Tuning a nanobody against a phage head-tail adaptor

The target is a phage head-tail adaptor protein from Moraxellaceae, or possibly one domain of it. The binder is a nanobody of 122 residues.

Target sequence: MARLSRNQLKTPIEILRSIATTNDYGEPVDGEPSVVSTVFCEWLPISANAAITGKVQGVNITAKLYVDIETDIQSTDKIRLIETNQTYTVASVMPVPADKKIMVLCEQK

Starting nanobody: QVQLVESGGGVVQAGGSLRLSCAASGSNIEIIMMAWYRQAPGNVRRLVAAIFVDSGKINYEDSVRGRFTISRDNAENTVSLQMNSLKPEDTAIYYCNVASRNIRTGEYSISWGQGTQVTVSS

Backbone model:
């Protein structure tokens, strides 16, 4: 049995998004973040050494994940890893259409 | 494929208790995570509690920690939420959420219950 790429999508996450609203002065501000979706992802933890190296070079990437290509995700979103209750900020969103996936790089703040 | 049946909602006085239950059924299902979400009037849906089958990890929203207890019955694929010391702020529609895998096809899926109303009066 060859392992299919979709069978690696086994980690439940939340995709969280804030929608801009307007304050009393007509200026845009971020609204309360909401759950866009709860989906499965392939969660690829970055080793402690890679995370430390990223910080030294001014890059703070602490996680990589893949979601299905049809997933509604934006570079301004946050990811909650439900099992650990840790929240990550999306740093980049890179579609990989040949593999029918989106690669997402995240930082934890 | 996964069917969820929620029960246990209702009206209760502040300081009271309720127990929600959600039974998952379906052929060839392996449960990964069972969870409760809630949506208060005028607010977004938020995670209340989640329990992971393999690791046994349980996570709670900060506002319910110590008052709510999520538990799972392995024999019946049922998740429960014991809600004690209820406050009016806990008034919401509570939704069961299940992450599962079909062991025949290998496909992963997320399923939602229909929601059950919990109302806490002062």

The site spans several strands, their neighbouring loops and a helical stretch near the target's N-terminus. It offers nonpolar surface at P12, F40 and I82, along with the acidic side chains of E14, E32 and E83. The nanobody meets it with all three CDR loops and part of its framework. Numbering runs sequentially along each chain and follows no antibody scheme.

Every structure and binding effect here is computed, and none has been measured. Each round mutates the best design so far, called the parent, and is judged against it.

Does K57A compromise recognition of the target? Prediction: no, recognition improves. In CDR2, the lysine lies against the target's E83 without forming a salt bridge, and alanine only grazes that residue. A long, flexible side chain may cost more to hold there than it returns, though the contacts alone don't explain the gain. K57A is carried forward.

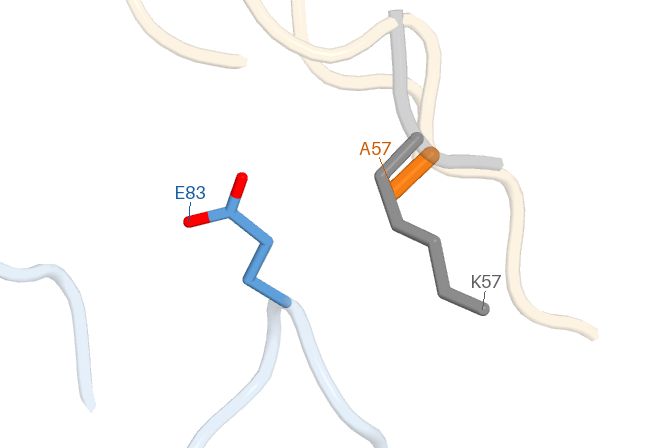
K57A beside the target's E83, with the old side chain gray, the new one orange and the target's residues blue. Each close-up shows one of several predicted models, with close polar atoms joined by dashes; the discussion ignores those that don't recur across predictions.

What happens to binding if we go with N59T? Prediction: it stays roughly the same. The CDR2 asparagine hydrogen-bonds to the target's backbone at I82 and E83 and rests against N85. Threonine keeps the I82 bond and the N85 contact, so the bond to E83 seems dispensable. The parent retains N59.

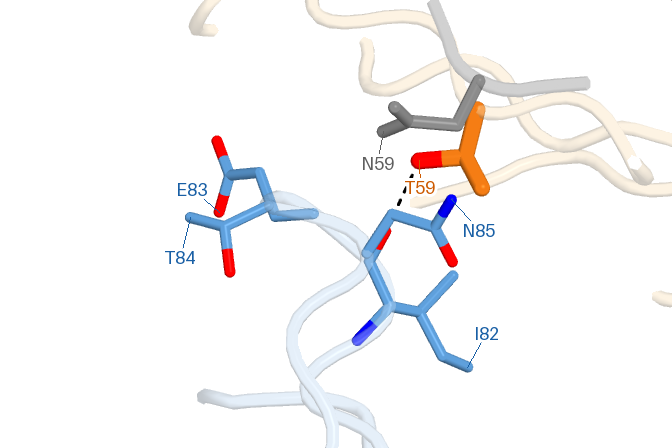
N59T with target residues I82, E83, T84 and N85.

How does N59H/Y108I alter the way the binder recognises the target? Prediction: recognition worsens sharply. No reliable bound arrangement emerges. The pair disturbs both N59's backbone bonds and the broad contact of CDR3's Y108 with the target's R6, N7, L9, K10 and F40. Either change could be responsible, and both are dropped.

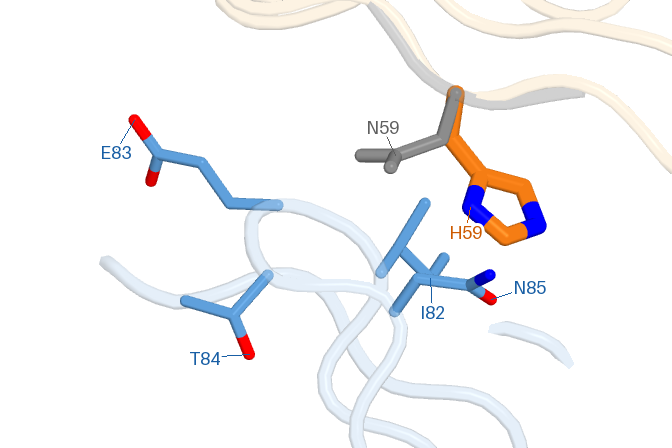
N59H, laid onto the parent's pose, with target residues I82, E83, T84 and N85.

Does S100G/S109E compromise recognition? Prediction: no, it improves. Both CDR3 positions only brush the target's F40, before and after, so direct contacts offer no explanation. A change in the loop's preferred shape is possible. The pair joins K57A in the parent.

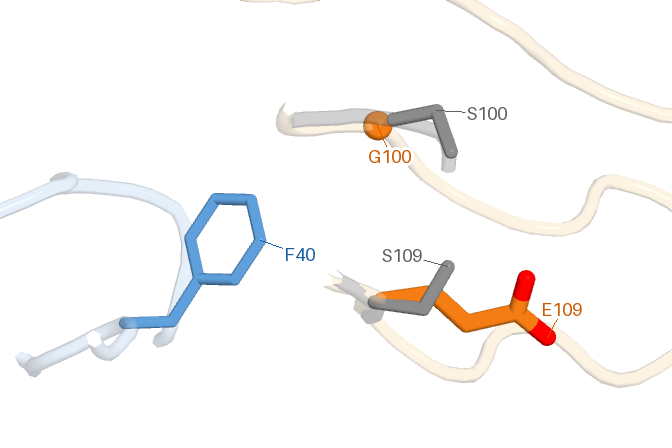
S100G/S109E near the target's F40.

What happens to binding with E109K? Prediction: very little changes. Lysine skims the target's F40 just as glutamate does. Since reversing the charge hardly matters, the previous gain probably doesn't depend on a negative charge here. E109 stays.

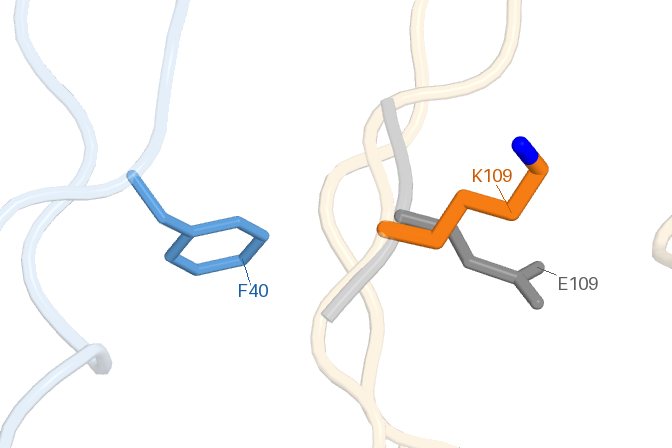
E109K near the target's F40.

How does Y108R alter recognition? Prediction: it is essentially unchanged. Arginine preserves the tyrosine's contacts with the target's L9, K10 and F40 and adds a hydrogen bond to the L9 backbone. Next door, the binder's E107 gains a salt bridge to the target's R6. An aromatic ring appears unnecessary at 108, but the new polar contacts bring no net benefit, and the parent keeps Y108.

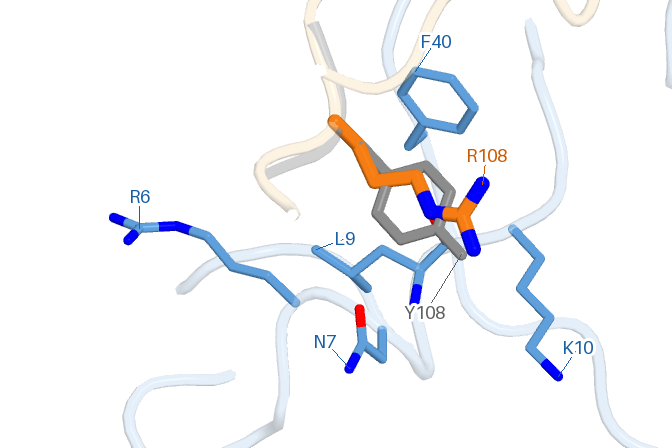
Y108R with target residues R6, N7, L9, K10 and F40.

Does A50E/G100Y compromise recognition? Prediction: yes, severely. The model cannot place this variant with confidence. In the parent, CDR2's A50 sits at the edge of the target's I82, and G100 at the edge of F40. A charge beside nonpolar I82 could be costly, as could a large ring where glycine was, but the two effects can't be separated. Neither mutation is kept.

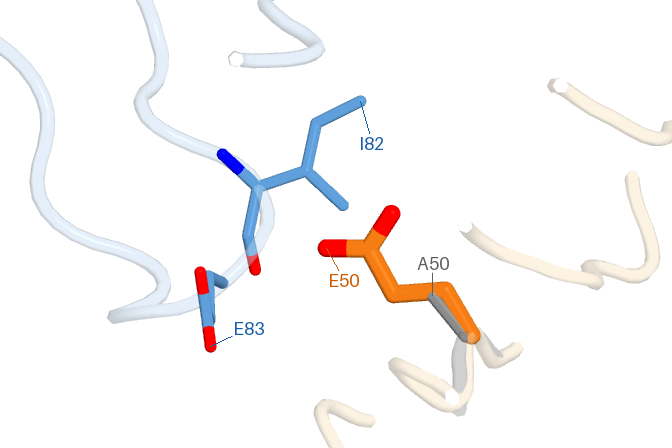
A50E, laid onto the parent's pose, with target residues I82 and E83.

What happens to binding if we go with N97D/R101E? Prediction: it gets weaker. In CDR3, position 97 stays in marginal contact with the target's T38, and neither residue at 101 has a steady partner. Elsewhere, the binder's A99 loses its contact with the target's P12. Added negative charge may shift the loop or sit poorly near the target's acidic residues. The parent stands.

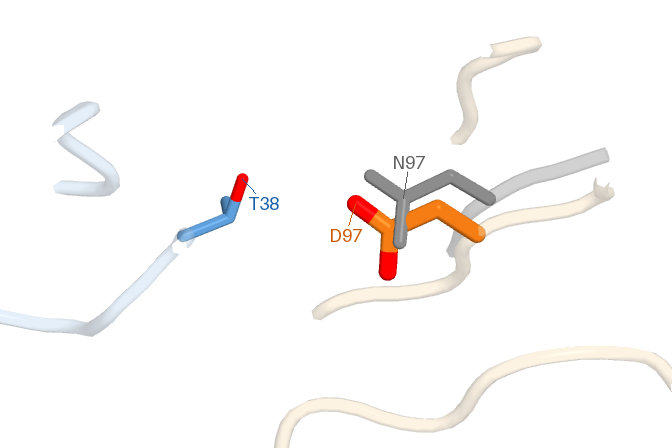
N97D beside the target's T38.

How does G100T/Y108P alter recognition? Prediction: recognition improves. Threonine, like glycine, only grazes the target's F40. Proline keeps the contacts with L9 and F40, giving up K10 and reaching R6. The binder's R101 now lies against the target's N7 and hydrogen-bonds to the backbone of N7 and L9, although A99 loses touch with P12.

Proline restricts the backbone and may hold CDR3 in a shape that brings R101 into play, but the credit belongs to the pair. Both mutations enter the parent.

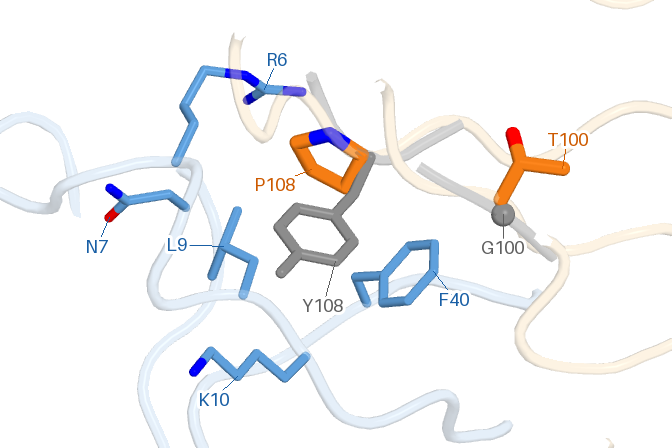
G100T/Y108P with target residues R6, N7, L9, K10 and F40.

Does G106F/E107D compromise recognition? Prediction: yes, badly. The nanobody adopts a different pose. In the parent, CDR3's G106 lies at the fringe of the target's R6 and N7, while E107 rests against R6 and forms a salt bridge with it. Now F106 settles against the target's L16, P33, S34 and V35, and D107 has no steady partner. The ring may favor another patch, or the shorter acid may fail to reach R6. The pair is discarded.

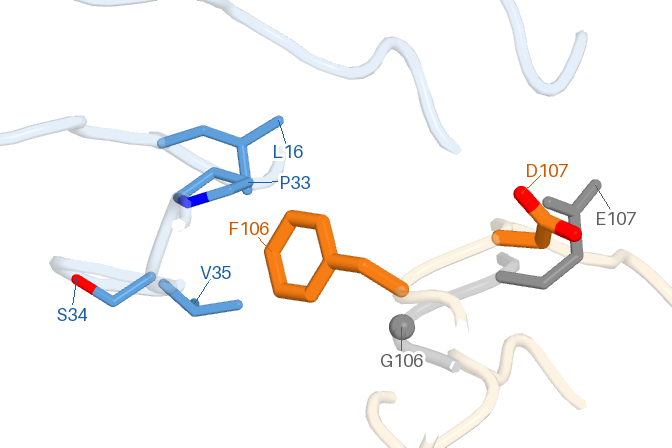
G106F/E107D, with the old binder laid onto the new pose, beside target residues L16, P33, S34 and V35.

What happens to binding with F52L/G106E? Prediction: it gets much weaker. The calculation finds no convincing complex. CDR2's F52 normally covers the target's P12, I82 and E83, and leucine may not match that flat contact. Glutamate at 106 also removes glycine's backbone freedom, so the cause is unresolved. The parent is unchanged.

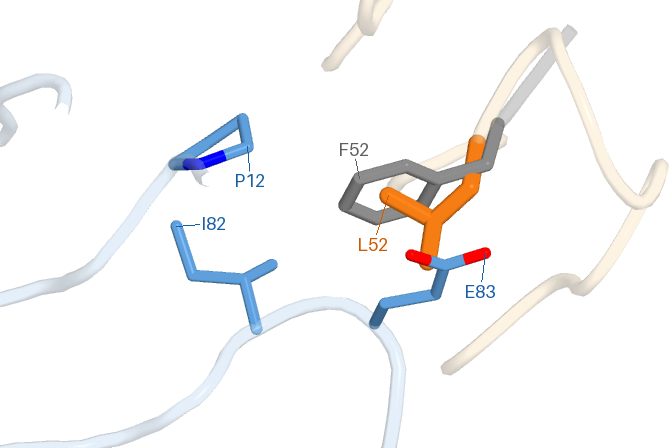
F52L, laid onto the parent's pose, with target residues P12, I82 and E83.

How does I32F/F52V alter recognition? Prediction: it becomes far worse. Again the binder has no dependable placement. CDR1's I32 and CDR2's F52 both lean on the target's P12, and enlarging one while shrinking the other may spoil their shared fit. Neither mutation goes forward.

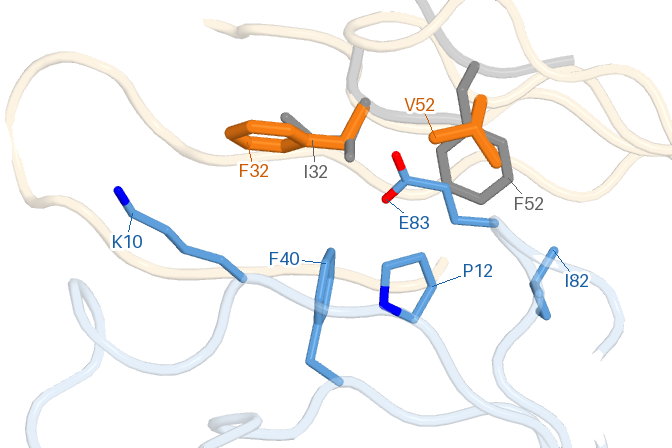
I32F/F52V with target residues K10, P12, F40, I82 and E83.

Does I32F/G106S compromise recognition? Prediction: yes, recognition suffers. Phenylalanine gives up the isoleucine's contact with the target's P12 and only brushes K10, while serine stays as peripheral to R6 and N7 as glycine. The binder's Y37 also loses contact with the target's V35, and R101 loses its bond to the N7 backbone. The pair is dropped. Its milder penalty suggests that F52V contributes to the previous round's larger one.

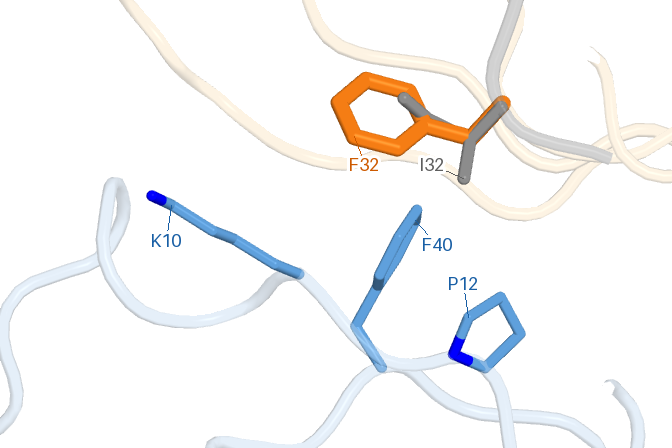
I32F with target residues K10, P12 and F40.

What happens to binding if we go with F52Y? Prediction: it weakens greatly. Tyrosine keeps the contacts with the target's P12, I82 and E83 and even hydrogen-bonds to the E83 backbone, while the framework's Y37 loses the target's V35. These contacts don't account for so large a drop. The hydroxyl may be costly to bury, or may nudge the binder out of its best fit. F52 stays.

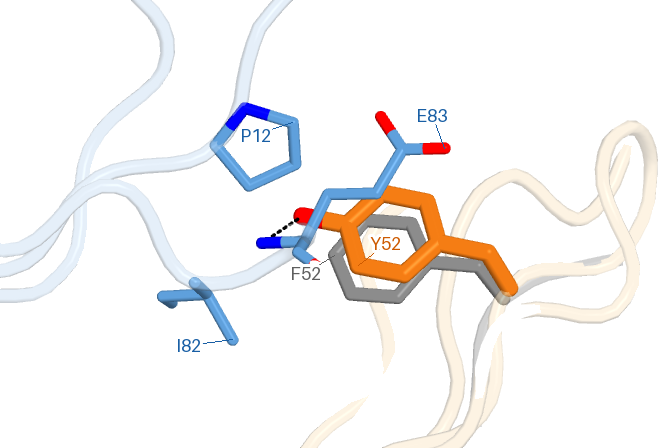
F52Y with target residues P12, I82 and E83.

How does A57K/P108W alter recognition? Prediction: it deteriorates sharply. No trustworthy pose results. This pair returns the lysine beside the target's E83 and puts a bulky ring where proline meets R6, L9 and F40. The starting design docks with K57, which casts suspicion on tryptophan without isolating it. The parent keeps A57 and P108.

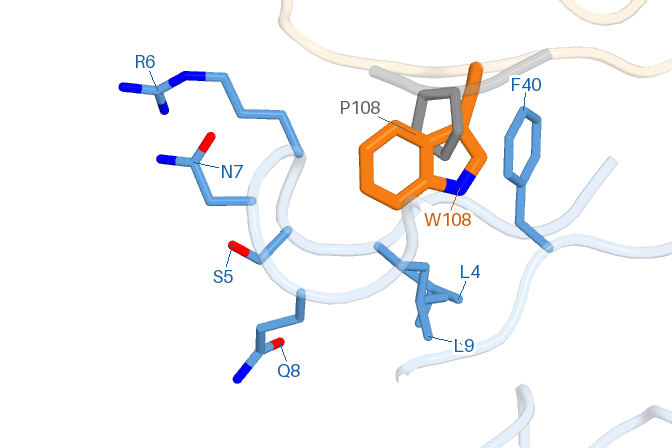
P108W with target residues L4, S5, R6, N7, Q8, L9 and F40.

Does P108Q compromise recognition? Prediction: yes, it does. Glutamine still touches the target's L9 and F40 and bonds to the L9 backbone, but loses R6. The binder's R101 also loses its backbone bonds to N7 and L9, and E107 no longer nestles against R6. This single mutation supports the idea that proline organises its neighbours, and P108 stays.

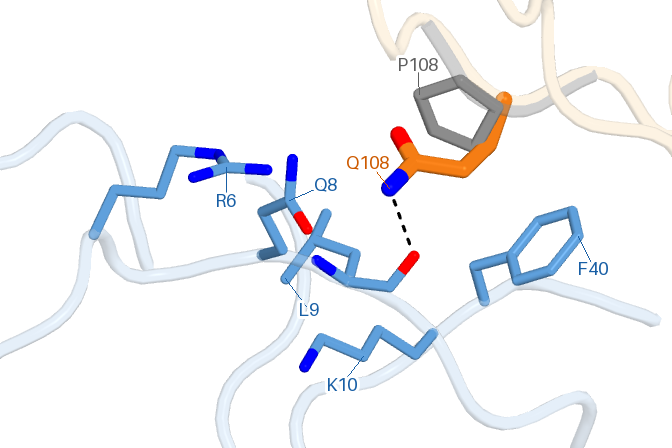
P108Q with target residues R6, Q8, L9, K10 and F40.

The best design overall is the one from round nine, which differs from the start by K57A/S100T/Y108P/S109E. It is predicted to bind far better than the starting nanobody, with moderate confidence in the modelled interface.

Final nanobody: QVQLVESGGGVVQAGGSLRLSCAASGSNIEIIMMAWYRQAPGNVRRLVAAIFVDSGAINYEDSVRGRFTISRDNAENTVSLQMNSLKPEDTAIYYCNVATRNIRTGEPEISWGQGTQVTVSS

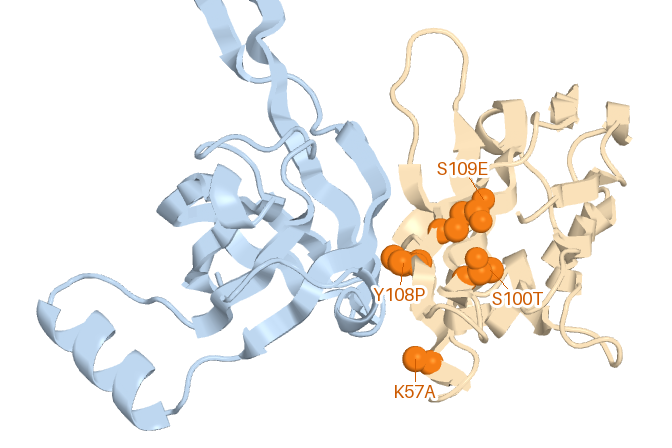
The final complex, with the target pale blue, the binder pale orange and side chains that differ from the start shown as orange spheres.

So what does this target want? The predictions favor nonpolar cover for its P12 and I82, supplied by the binder's I32, M33 and F52. Phenylalanine is the choice at 52, where even an added hydroxyl is costly. Nearby, they favor alanine over lysine at 57 and a small polar residue, asparagine or threonine, at 59 to bond with the target's backbone. The binder's S55 bonds to the target's E83, while framework Y37 bonds to E14 and T38 and R46 pairs with E32, though none of these three binder positions is tested by mutation.

In CDR3, the predictions favor A99, P108 and I110 around the target's F40. Proline at 108 appears to help R101 reach the N7 and L9 backbone, while E107 pairs with the target's R6. Position 109 accepts either charge. On the less certain evidence of paired mutations, they disfavor bulky rings at 32, 100 and 106, tryptophan at 108, and new acids at 50, 97 and 101. An extra hydrogen bond is no guarantee of better predicted binding, so judge each mutation by what happens to its neighbours too.